# Mutating a minibinder against a bacterial 2'-5' RNA ligase

The target was a bacterial 2'-5' RNA ligase, and the binder was a helical miniprotein of 66 residues. All the complexes described here were models, and every binding outcome is a prediction drawn from them rather than a measurement.

Target sequence: MNDFSSYFIGIPLPQKYQQDFEDLQTDVFKISPLCKTTHPKSPHITVYYLDKQSQSNLVEIIKEVKKHVSVLKETKLKVGGFGYFGEDKPRILFLDVQYPSKLKEFNEVISKSLSTYSAYDNNLPFHPHVTVAWVGDPDAQVAFNACKAELTPCLKKVNWTFEITEVVLYGVDTSQKPEYHEKLITIAVR

Starting binder: YEEFKKIFRKRYYEFMGERANEEQFQALLKFFKVLYDEWKAEGLSNEQIVDRLIKIIDRALFGPNQ

Here is the predicted structure of the unmutated complex.
Amino acid sequence: MNDFSSYFIGIPLPQKYQQDFEDLQTDVFKISPLCKTTHPKSPHITVYYLDKQSQSNLVEIIKEVKKHVSVLKETKLKVGGFGYFGEDKPRILFLDVQYPSKLKEFNEVISKSLSTYSAYDNNLPFHPHVTVAWVGDPDAQVAFNACKAELTPCLKKVNWTFEITEVVLYGVDTSQKPEYHEKLITIAVR
Amino acid sequence: YEEFKKIFRKRYYEFMGERANEEQFQALLKFFKVLYDEWKAEGLSNEQIVDRLIKIIDRALFGPNQ
Repeated sequence: MNDFSSYFIGIPLPQKYQQDFEDLQTDVFKISPLCKTTHPKSPHITVYYLDKQSQSNLVEIIKEVKKHVSVLKETKLKVGGFGYFGEDKPRILFLDVQYPSKLKEFNEVISKSLSTYSAYDNNLPFHPHVTVAWVGDPDAQVAFNACKAELTPCLKKVNWTFEITEVVLYGVDTSQKPEYHEKLITIAVR
Repeated sequence: YEEFKKIFRKRYYEFMGERANEEQFQALLKFFKVLYDEWKAEGLSNEQIVDRLIKIIDRALFGPNQ
């Protein structure tokens, strides 16, 4: 049986973009062969990290999330633009999210509602994104930085628009390589 | 540089075993060229450079995420 090491609330990239996402990861890997891509089957935008949770907590967490999903009603997002978290030592290659105001509002409401369930204290601003790959080995940083220009053409082409129709409780399965983010509960946005 | 490539190919294939493939090796050569140039300029031998590169490959492909 899979044990989930942690949980998070997220928004899946629609299935119609899954192959495009996987194709992008293939192009990235050809240029930067030491990247660890995320699992190609589960691209998503993380909204709120929950870390470890009991089953009884998850039941209550889902109830709270359901109270607030209407914030996202009729919300369209664009996945476009890209960046690297980690400044001069990049560790994560990501696709940016345009027009995030409703998503930021949802993150704020959920963070307040769920604060008692999370031991995680994050003072950083919420930056919605889709992670493509973990990119940095500390000793290979020079090589990775040198290949960024070659990565840019394939990353700049991304322009995926969609309406948010669901919010998902994900479980993180670290027994798989790459780790898999399993959809455990899907909440329709109405 | 040609002597380096011969040493690196041998060590890459020995390290990767059944997982080795030529397309990956060529991609790694291209990716690592800037490190080779830097470390050669610093005076490292081809053997020292290959040792470092194999450690990087090991951590990146088989180590935990950072």

The site on the target comprised the loop holding S32, P33, L34 and K36, the neighboring helix from D139 to C147, and the strand and loop from W134 to D137. In the starting model, the binder's second helix laid L28, F31 and L35 against the nonpolar part of this surface. Its third helix reached target L34, D137 and D139, and its tail passed target K36 and W134. Each mutant was built on, and compared with, the best design so far, called the parent.

## Q24V + N65S

Predicted binding was weaker for Q24V + N65S. In the parent, Q24 on the second helix grazed target F29, and N65 in the tail rested on target W134. The mutant could not be placed confidently on the target. Both side chains became shorter, which may have cost contact at the edges of the site, but their effects could not be separated. The starting design remained the parent.

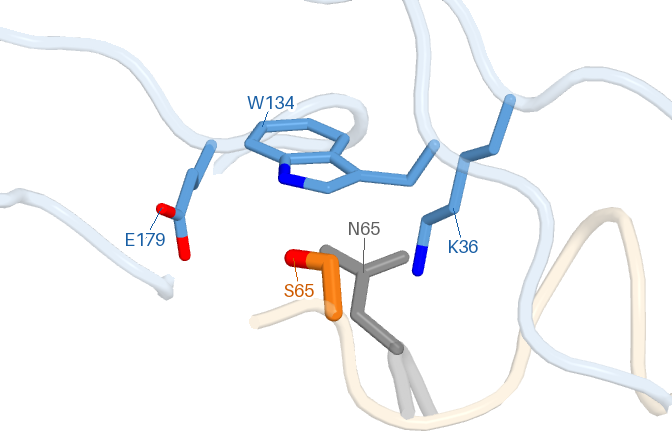
N65S near target K36, W134 and E179, with the old side chain in gray, the new one in orange and target residues in blue. The close-ups each come from a single predicted structure, whose polar contacts are dashed; only those that persist from model to model count as bonds in the text.

## E38L

E38L left the prediction essentially unchanged. The glutamate, on the second helix, had only brushed target V142, and the leucine found no steady partner. Elsewhere, binder V34 picked up target A146, while binder G63 lost its backbone hydrogen bond to target K36. Position 38 seemed too peripheral for a nonpolar side chain to be buried, and the mutation was not kept.

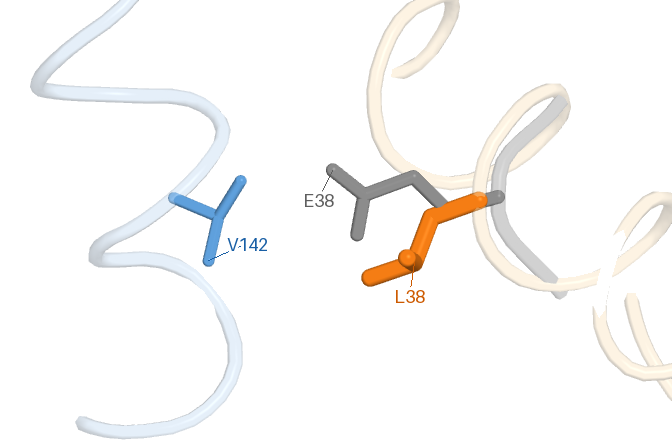
E38L beside target V142.

## I56V

I56V came out far ahead in the prediction. On the third helix, the isoleucine had lain against target D139; the valine touched both D139 and A140. The second helix shifted its contacts too: binder V34 reached target A146, and binder L35 and W39 met target D139, although L35 left target A143.

Valine keeps the branched, nonpolar character of isoleucine with one carbon fewer. The likely explanation was that this trimming let both helices seat better against the start of the target helix. The mutant became the parent.

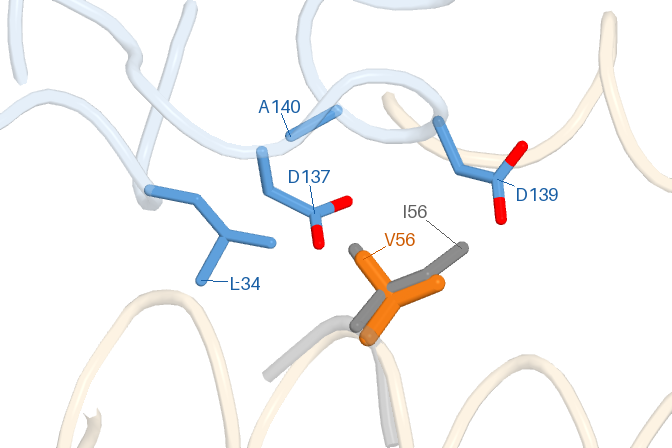
I56V among target L34, D137, D139 and A140.

## Q24F + K30R

The calculation favored Q24F + K30R. Glutamine 24 had no steady contact in this parent, whereas the phenylalanine lay against target F29 and P33. An aromatic ring suits such a spot, since it can cover both another aromatic and the face of a proline. At binder position 30, the lysine's salt bridge to target E150 disappeared, and the arginine merely skimmed target K30.

The contacts pointed to F24 as the source of the gain, though neither mutation was tested alone. Both were carried forward.

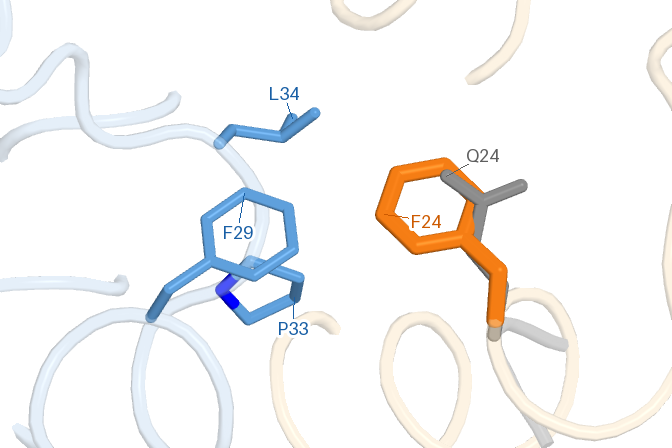
Q24F next to target F29, P33 and L34.

## A60E

A60E was computed to be about neutral. The alanine, on the third helix, had touched only target L34. The glutamate kept that contact, extended to target G136, D137 and A140, formed a salt bridge with target K36, and hydrogen-bonded to the backbone of G136 and D137. Binder V56 also reached target D137.

These gains had apparent costs. The new carboxylate sat close to that of target D137, and binder R59 lost its salt bridge to target D139. Repulsion and the price of taking a charge out of water may have canceled the new bonds. The parent stayed as it was.

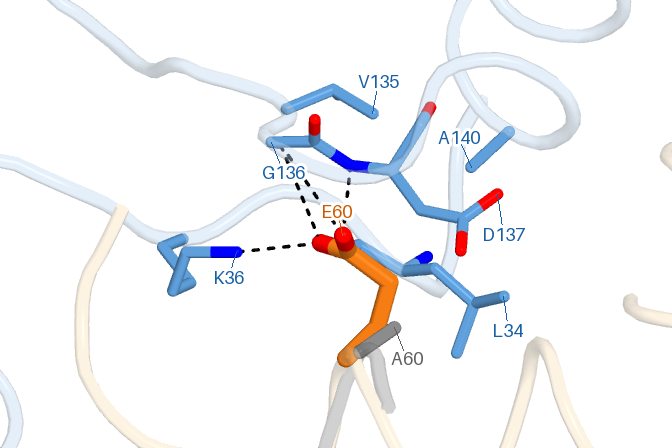
A60E with target L34, K36, V135, G136, D137 and A140.

## F24L + R30M + L35G

F24L + R30M + L35G fell far behind in the prediction, and the model gave no reliable binding mode. The mutant gave up the ring that covered target F29 and P33, the marginal arginine at binder position 30, and the leucine that lay on target D139 and V142. Glycine was a natural suspect because it both removes a side chain and destabilizes a helix, but any of the three mutations could have contributed. None was retained.

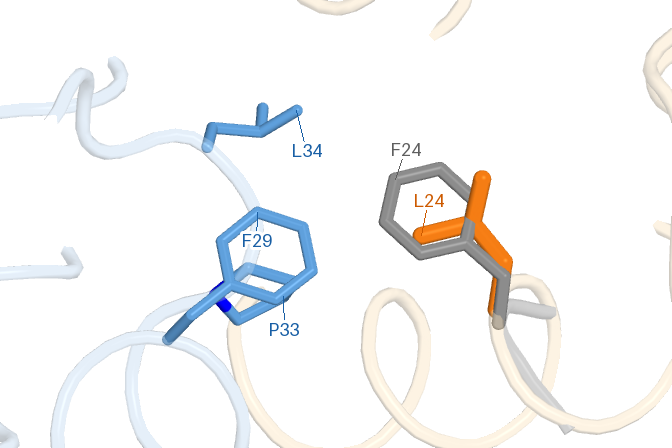
F24L near target F29, P33 and L34, with the mutant laid onto the parent's pose.

## A60E + Q66N

With A60E + Q66N, predicted binding stayed level with the parent's. E60 again paired with target K36 and bonded to the backbone of target G136 and D137, this time also touching target V135. The nearby like charge and the loss of the bridge from binder R59 to target D139 both recurred. At the binder's C terminus, Q66 had grazed target G136, and the asparagine made only glancing contact with target K36, W134 and G136. The shorter amide evidently did little to shift the balance, and the pair was set aside.

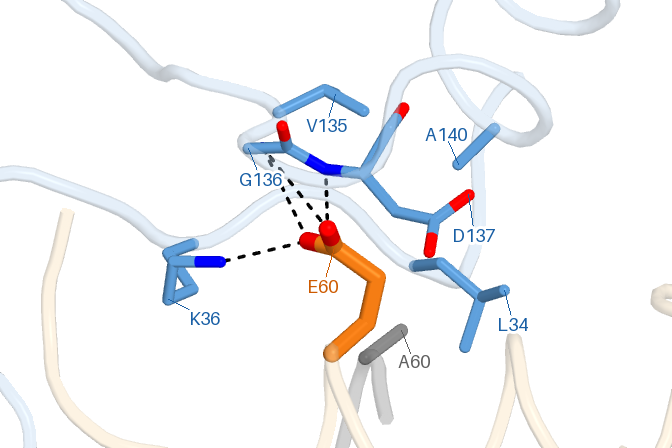
A60E, in the double mutant, facing target L34, K36, V135, G136, D137 and A140.

## E38L in the Q24F + K30R + I56V parent

In this parent, E38L made no appreciable difference to the calculation. As before, a faint contact with target V142 gave way to a leucine with no steady partner. Binder L35 regained target A143, but with no net benefit, and the parent was unchanged.

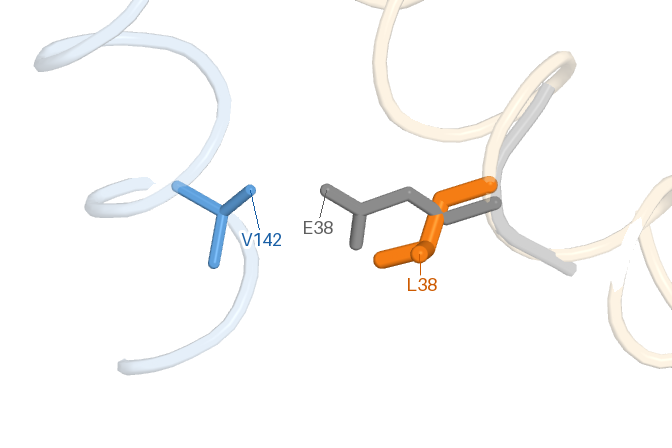
E38L and the nearby target residue V142.

## L28Q

L28Q was computed to be strongly unfavorable. The leucine had extended from the second helix onto target P33 and L34, and without it the binder had no dependable placement. Glutamine is of similar bulk, but its amide needs hydrogen-bonding partners that those two side chains cannot supply. This single mutation suggested that nonpolar packing at position 28 was central to the interface, and the leucine stayed.

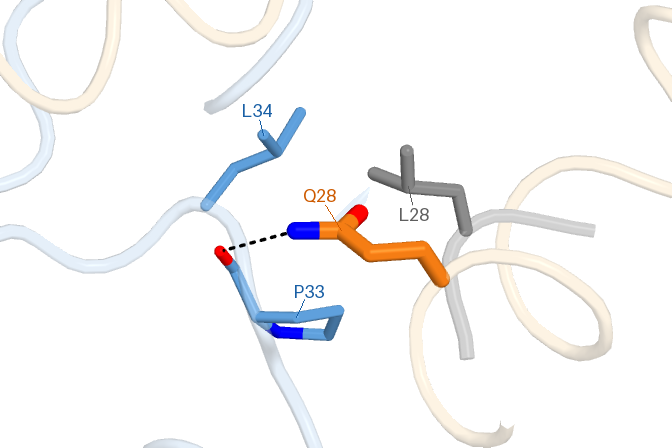
L28Q opposite target P33 and L34.

## F31Y + L35E + L61M

Predicted binding was much weaker for F31Y + L35E + L61M, which could not be docked with confidence. In the parent, F31 sat between the target's loop and helix, touching S32, P33, L34, A140, A143, F144 and C147. Binder L35 lay on target D139 and V142, and binder L61 on target L34.

Tyrosine would add a hydroxyl to a largely nonpolar pocket, glutamate would bring a negative charge toward target D139, and methionine would replace a branched side chain with a more flexible one. The blame could not be apportioned, and all three were dropped.

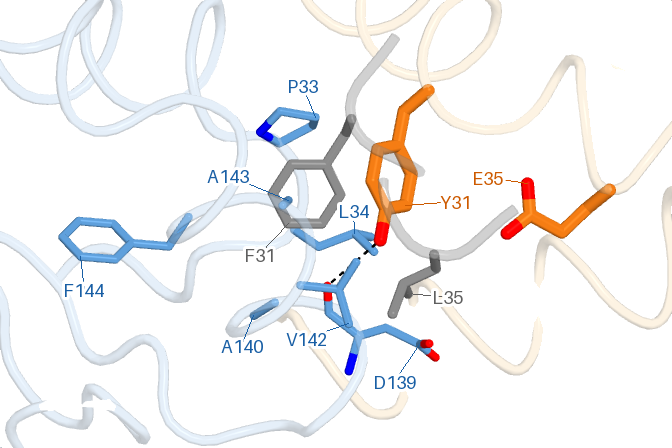
F31Y and L35E with target P33, L34, D139, A140, V142, A143 and F144.

## F32I + R59M + L61F

The calculation strongly disfavored F32I + R59M + L61F. Binder F32 and L61 had both pressed on target L34. The isoleucine made no steady contact, and the new phenylalanine offered only a backbone hydrogen bond to target K177. R59 had formed salt bridges with target D137 and D139, while the uncharged methionine just brushed target K36 and D137.

Contacts gained elsewhere, including a backbone hydrogen bond from binder P64 to target K36, did not compensate. The mutant had lost both nonpolar cover and charge pairing, either of which might explain the result. It was not carried forward.

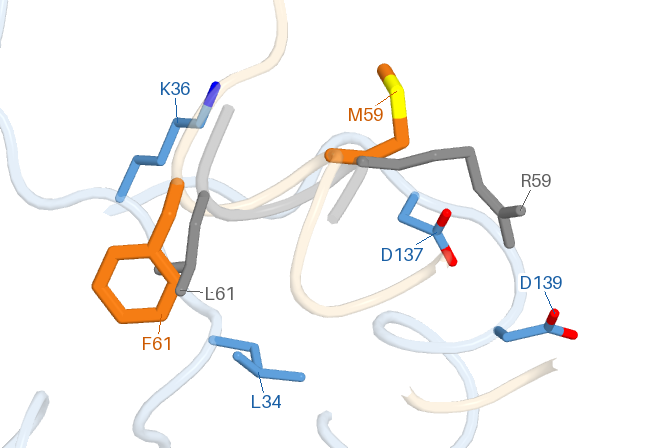
R59M and L61F near target L34, K36, D137 and D139.

## V34M + A60Q

V34M + A60Q came out far behind in the prediction. Binder V34 had touched target A143 and A146, and the methionine kept only A146. Q60 reached well beyond the alanine's contact with target L34, adding target V135, D137 and A140, hydrogen bonds to the backbone of L34, G136 and D137, and a backbone hydrogen bond with target K36.

The contacts did not readily explain so large a loss. Methionine may have fitted poorly against the target helix, or glutamine may have missed the salt bridge available to glutamate. The parent was retained.

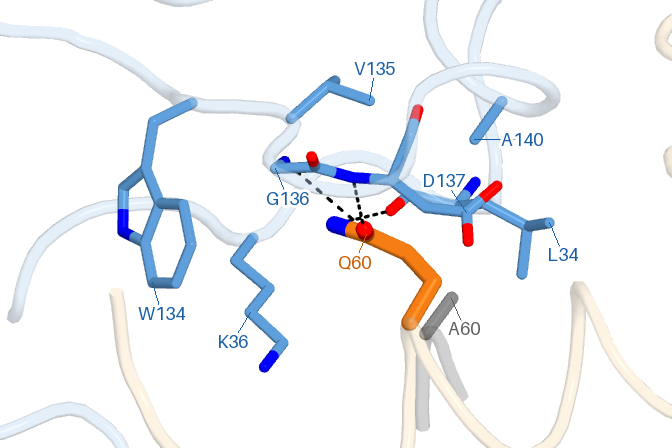
A60Q among target L34, K36, W134, V135, G136, D137 and A140.

## F31Y + E38F + Q66H

F31Y + E38F + Q66H was computed to be highly unfavorable, with no trustworthy pose. Binder E38 and Q66 had made only slight contact, with target V142 and G136 respectively, and both had tolerated other substitutions. Suspicion therefore fell on the hydroxyl added to the enclosed ring of F31. Both mutants containing F31Y had fared badly, although it was never tested alone and the other new rings could also have interfered. The mutant was discarded.

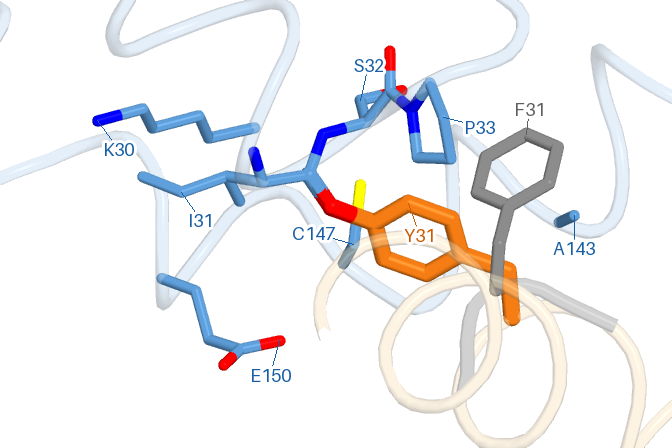
F31Y with target K30, I31, S32, P33, A143, C147 and E150.

## V56I + D58N

Predicted binding weakened sharply with V56I + D58N. The restored isoleucine touched target D137 and D139 but lost the valine's contact with target A140. Neither aspartate nor asparagine at binder position 58 engaged the target steadily. An indirect effect of removing that charge could not be excluded, but the result mirrored I56V and supported the idea that isoleucine was slightly too large. Valine remained in the parent.

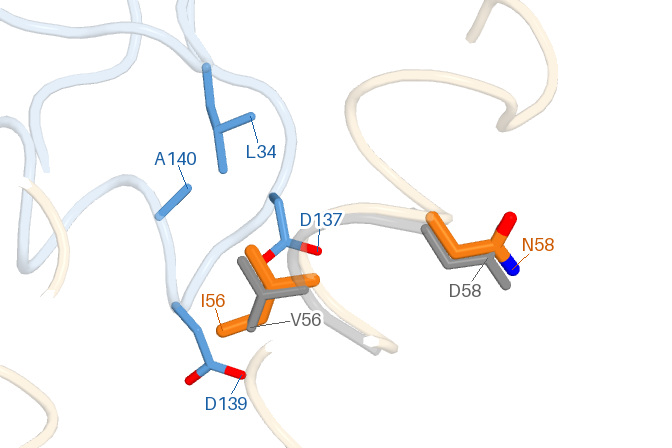
V56I and D58N shown with target L34, D137, D139 and A140.

## V56Y

V56Y was heavily disfavored by the calculation. The valine had fitted against target D139 and A140, and with tyrosine the model no longer settled on a convincing complex. A space that seemed tight for isoleucine was unlikely to admit a phenol ring, so crowding was the simplest reading. The mutation was not kept.

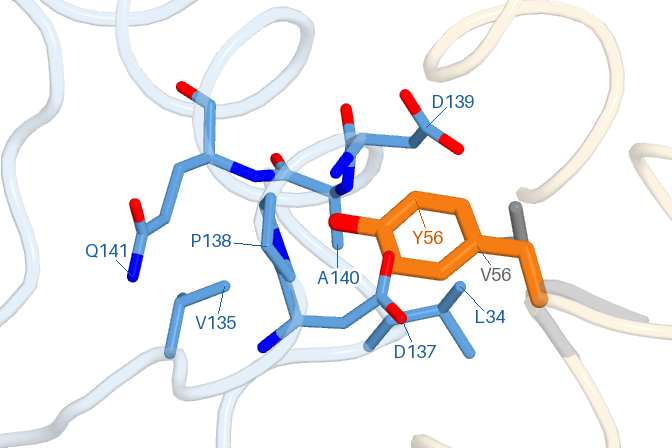
V56Y, laid onto the parent's pose, near target L34, V135, D137, P138, D139, A140 and Q141.

## E38L + A60E + Q66N

Predicted binding was stronger for E38L + A60E + Q66N. In place of the alanine's contact with target L34 alone, E60 made its familiar salt bridge to target K36 and hydrogen bonds to the backbone of G136 and D137, still close to the charge of D137. Binder L38 had no steady partner, and N66 grazed target G136 as the glutamine had. Binder L35 gained target A143 and V56 gained target D137, while R59 lost its bridge to target D139.

E38L, A60E and A60E + Q66N had each been neutral, so the gain belonged to the combination. Removing the acid at position 38 may have offset adding one at position 60 near an acidic patch of the target, but the contacts did not establish this. All three mutations entered the parent.

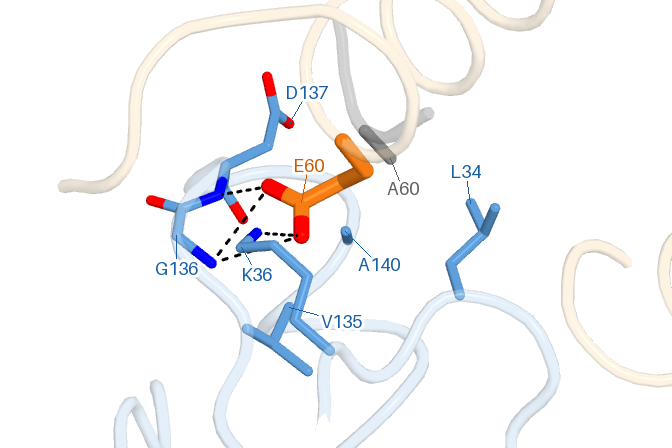
A60E, in the triple mutant, beside target L34, K36, V135, G136, D137 and A140.

## L28D + F31M

L28D + F31M trailed the parent by a wide margin in the prediction. The aspartate hardly reached target P33 and L34, which the leucine had covered. The methionine kept most of the phenylalanine's neighbors but lost target P33. Salt bridges returned from binder R30 to target E150 and from binder R59 to target D139, while binder V56 lost target D137 and E60 lost its packing on target G136.

Restored charge pairs apparently could not replace packing at the center of the site. The result agreed with L28Q, though the share due to F31M was unknown. Neither mutation was adopted.

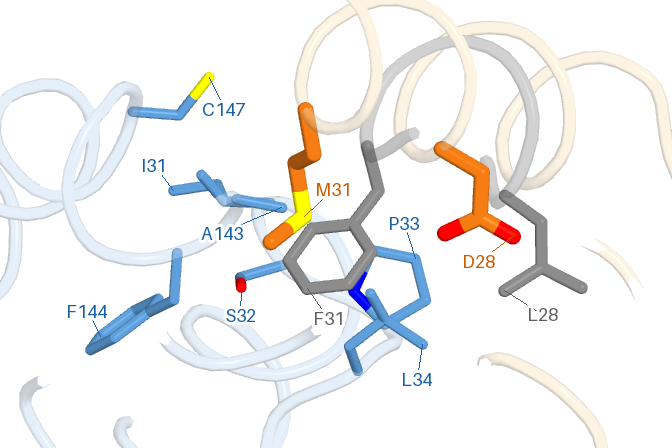
L28D and F31M against target I31, S32, P33, L34, A143, F144 and C147.

## L28Y + I57P + N65D

The calculation placed L28Y + I57P + N65D far behind, and the binder's position was uncertain. Tyrosine put a bulkier ring where leucine had fitted target P33 and L34. Binder I57 had only grazed target L34, but a proline there would be expected to disrupt the third helix. N65D added a negative charge where the tail skimmed target W134 and E179. Each was a plausible liability, and the parent stood.

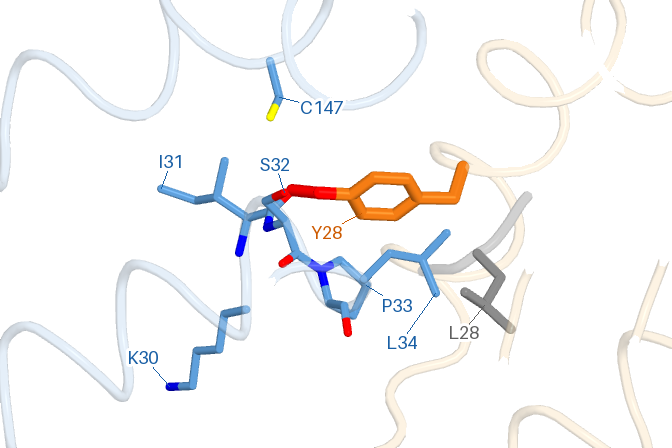
L28Y with target K30, I31, S32, P33, L34 and C147.

## The best design and what the target wants

The best design carried Q24F + K30R + E38L + I56V + A60E + Q66N. It had a confidently modeled interface, and its predicted binding was much stronger than that of the starting design.

Final binder: YEEFKKIFRKRYYEFMGERANEEFFQALLRFFKVLYDLWKAEGLSNEQIVDRLIKVIDRELFGPNN

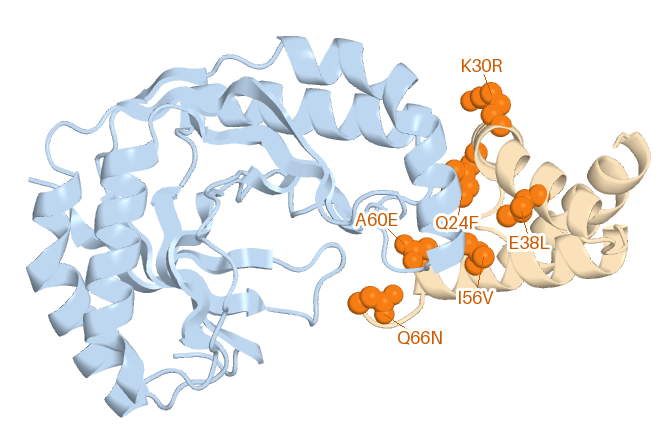
The final complex, with the target in pale blue, the binder in pale orange and the side chains that differ from the start as orange spheres.

The predictions favored a closely fitted nonpolar face around target P33 and L34. Binder L28 covered that pair, F31 filled the pocket running toward target A143, F144 and C147, and A27, F32 and L61 completed the patch. The phenylalanine at binder position 24 extended it to target F29. Along the target helix, the favored designs kept the aliphatic V34 and L35, with W39 against target D139. Position 56, facing target A140, called for a compact side chain, and valine was the best of those tried.

At the polar edge, the favored arrangement paired binder R59 with target D137, and binder E60 with target K36 and the backbone of G136 and D137. That glutamate came with a predicted gain only alongside L38 and N66, neither of which made a firm contact itself.

The calculations argued most directly against a polar residue at binder position 28 and extra bulk at position 56. With less certainty, because the mutations came in groups, they also disfavored replacing F31, putting glycine or an acid at position 35, removing the charge at position 59 along with the packing on target L34, and placing proline in the third helix.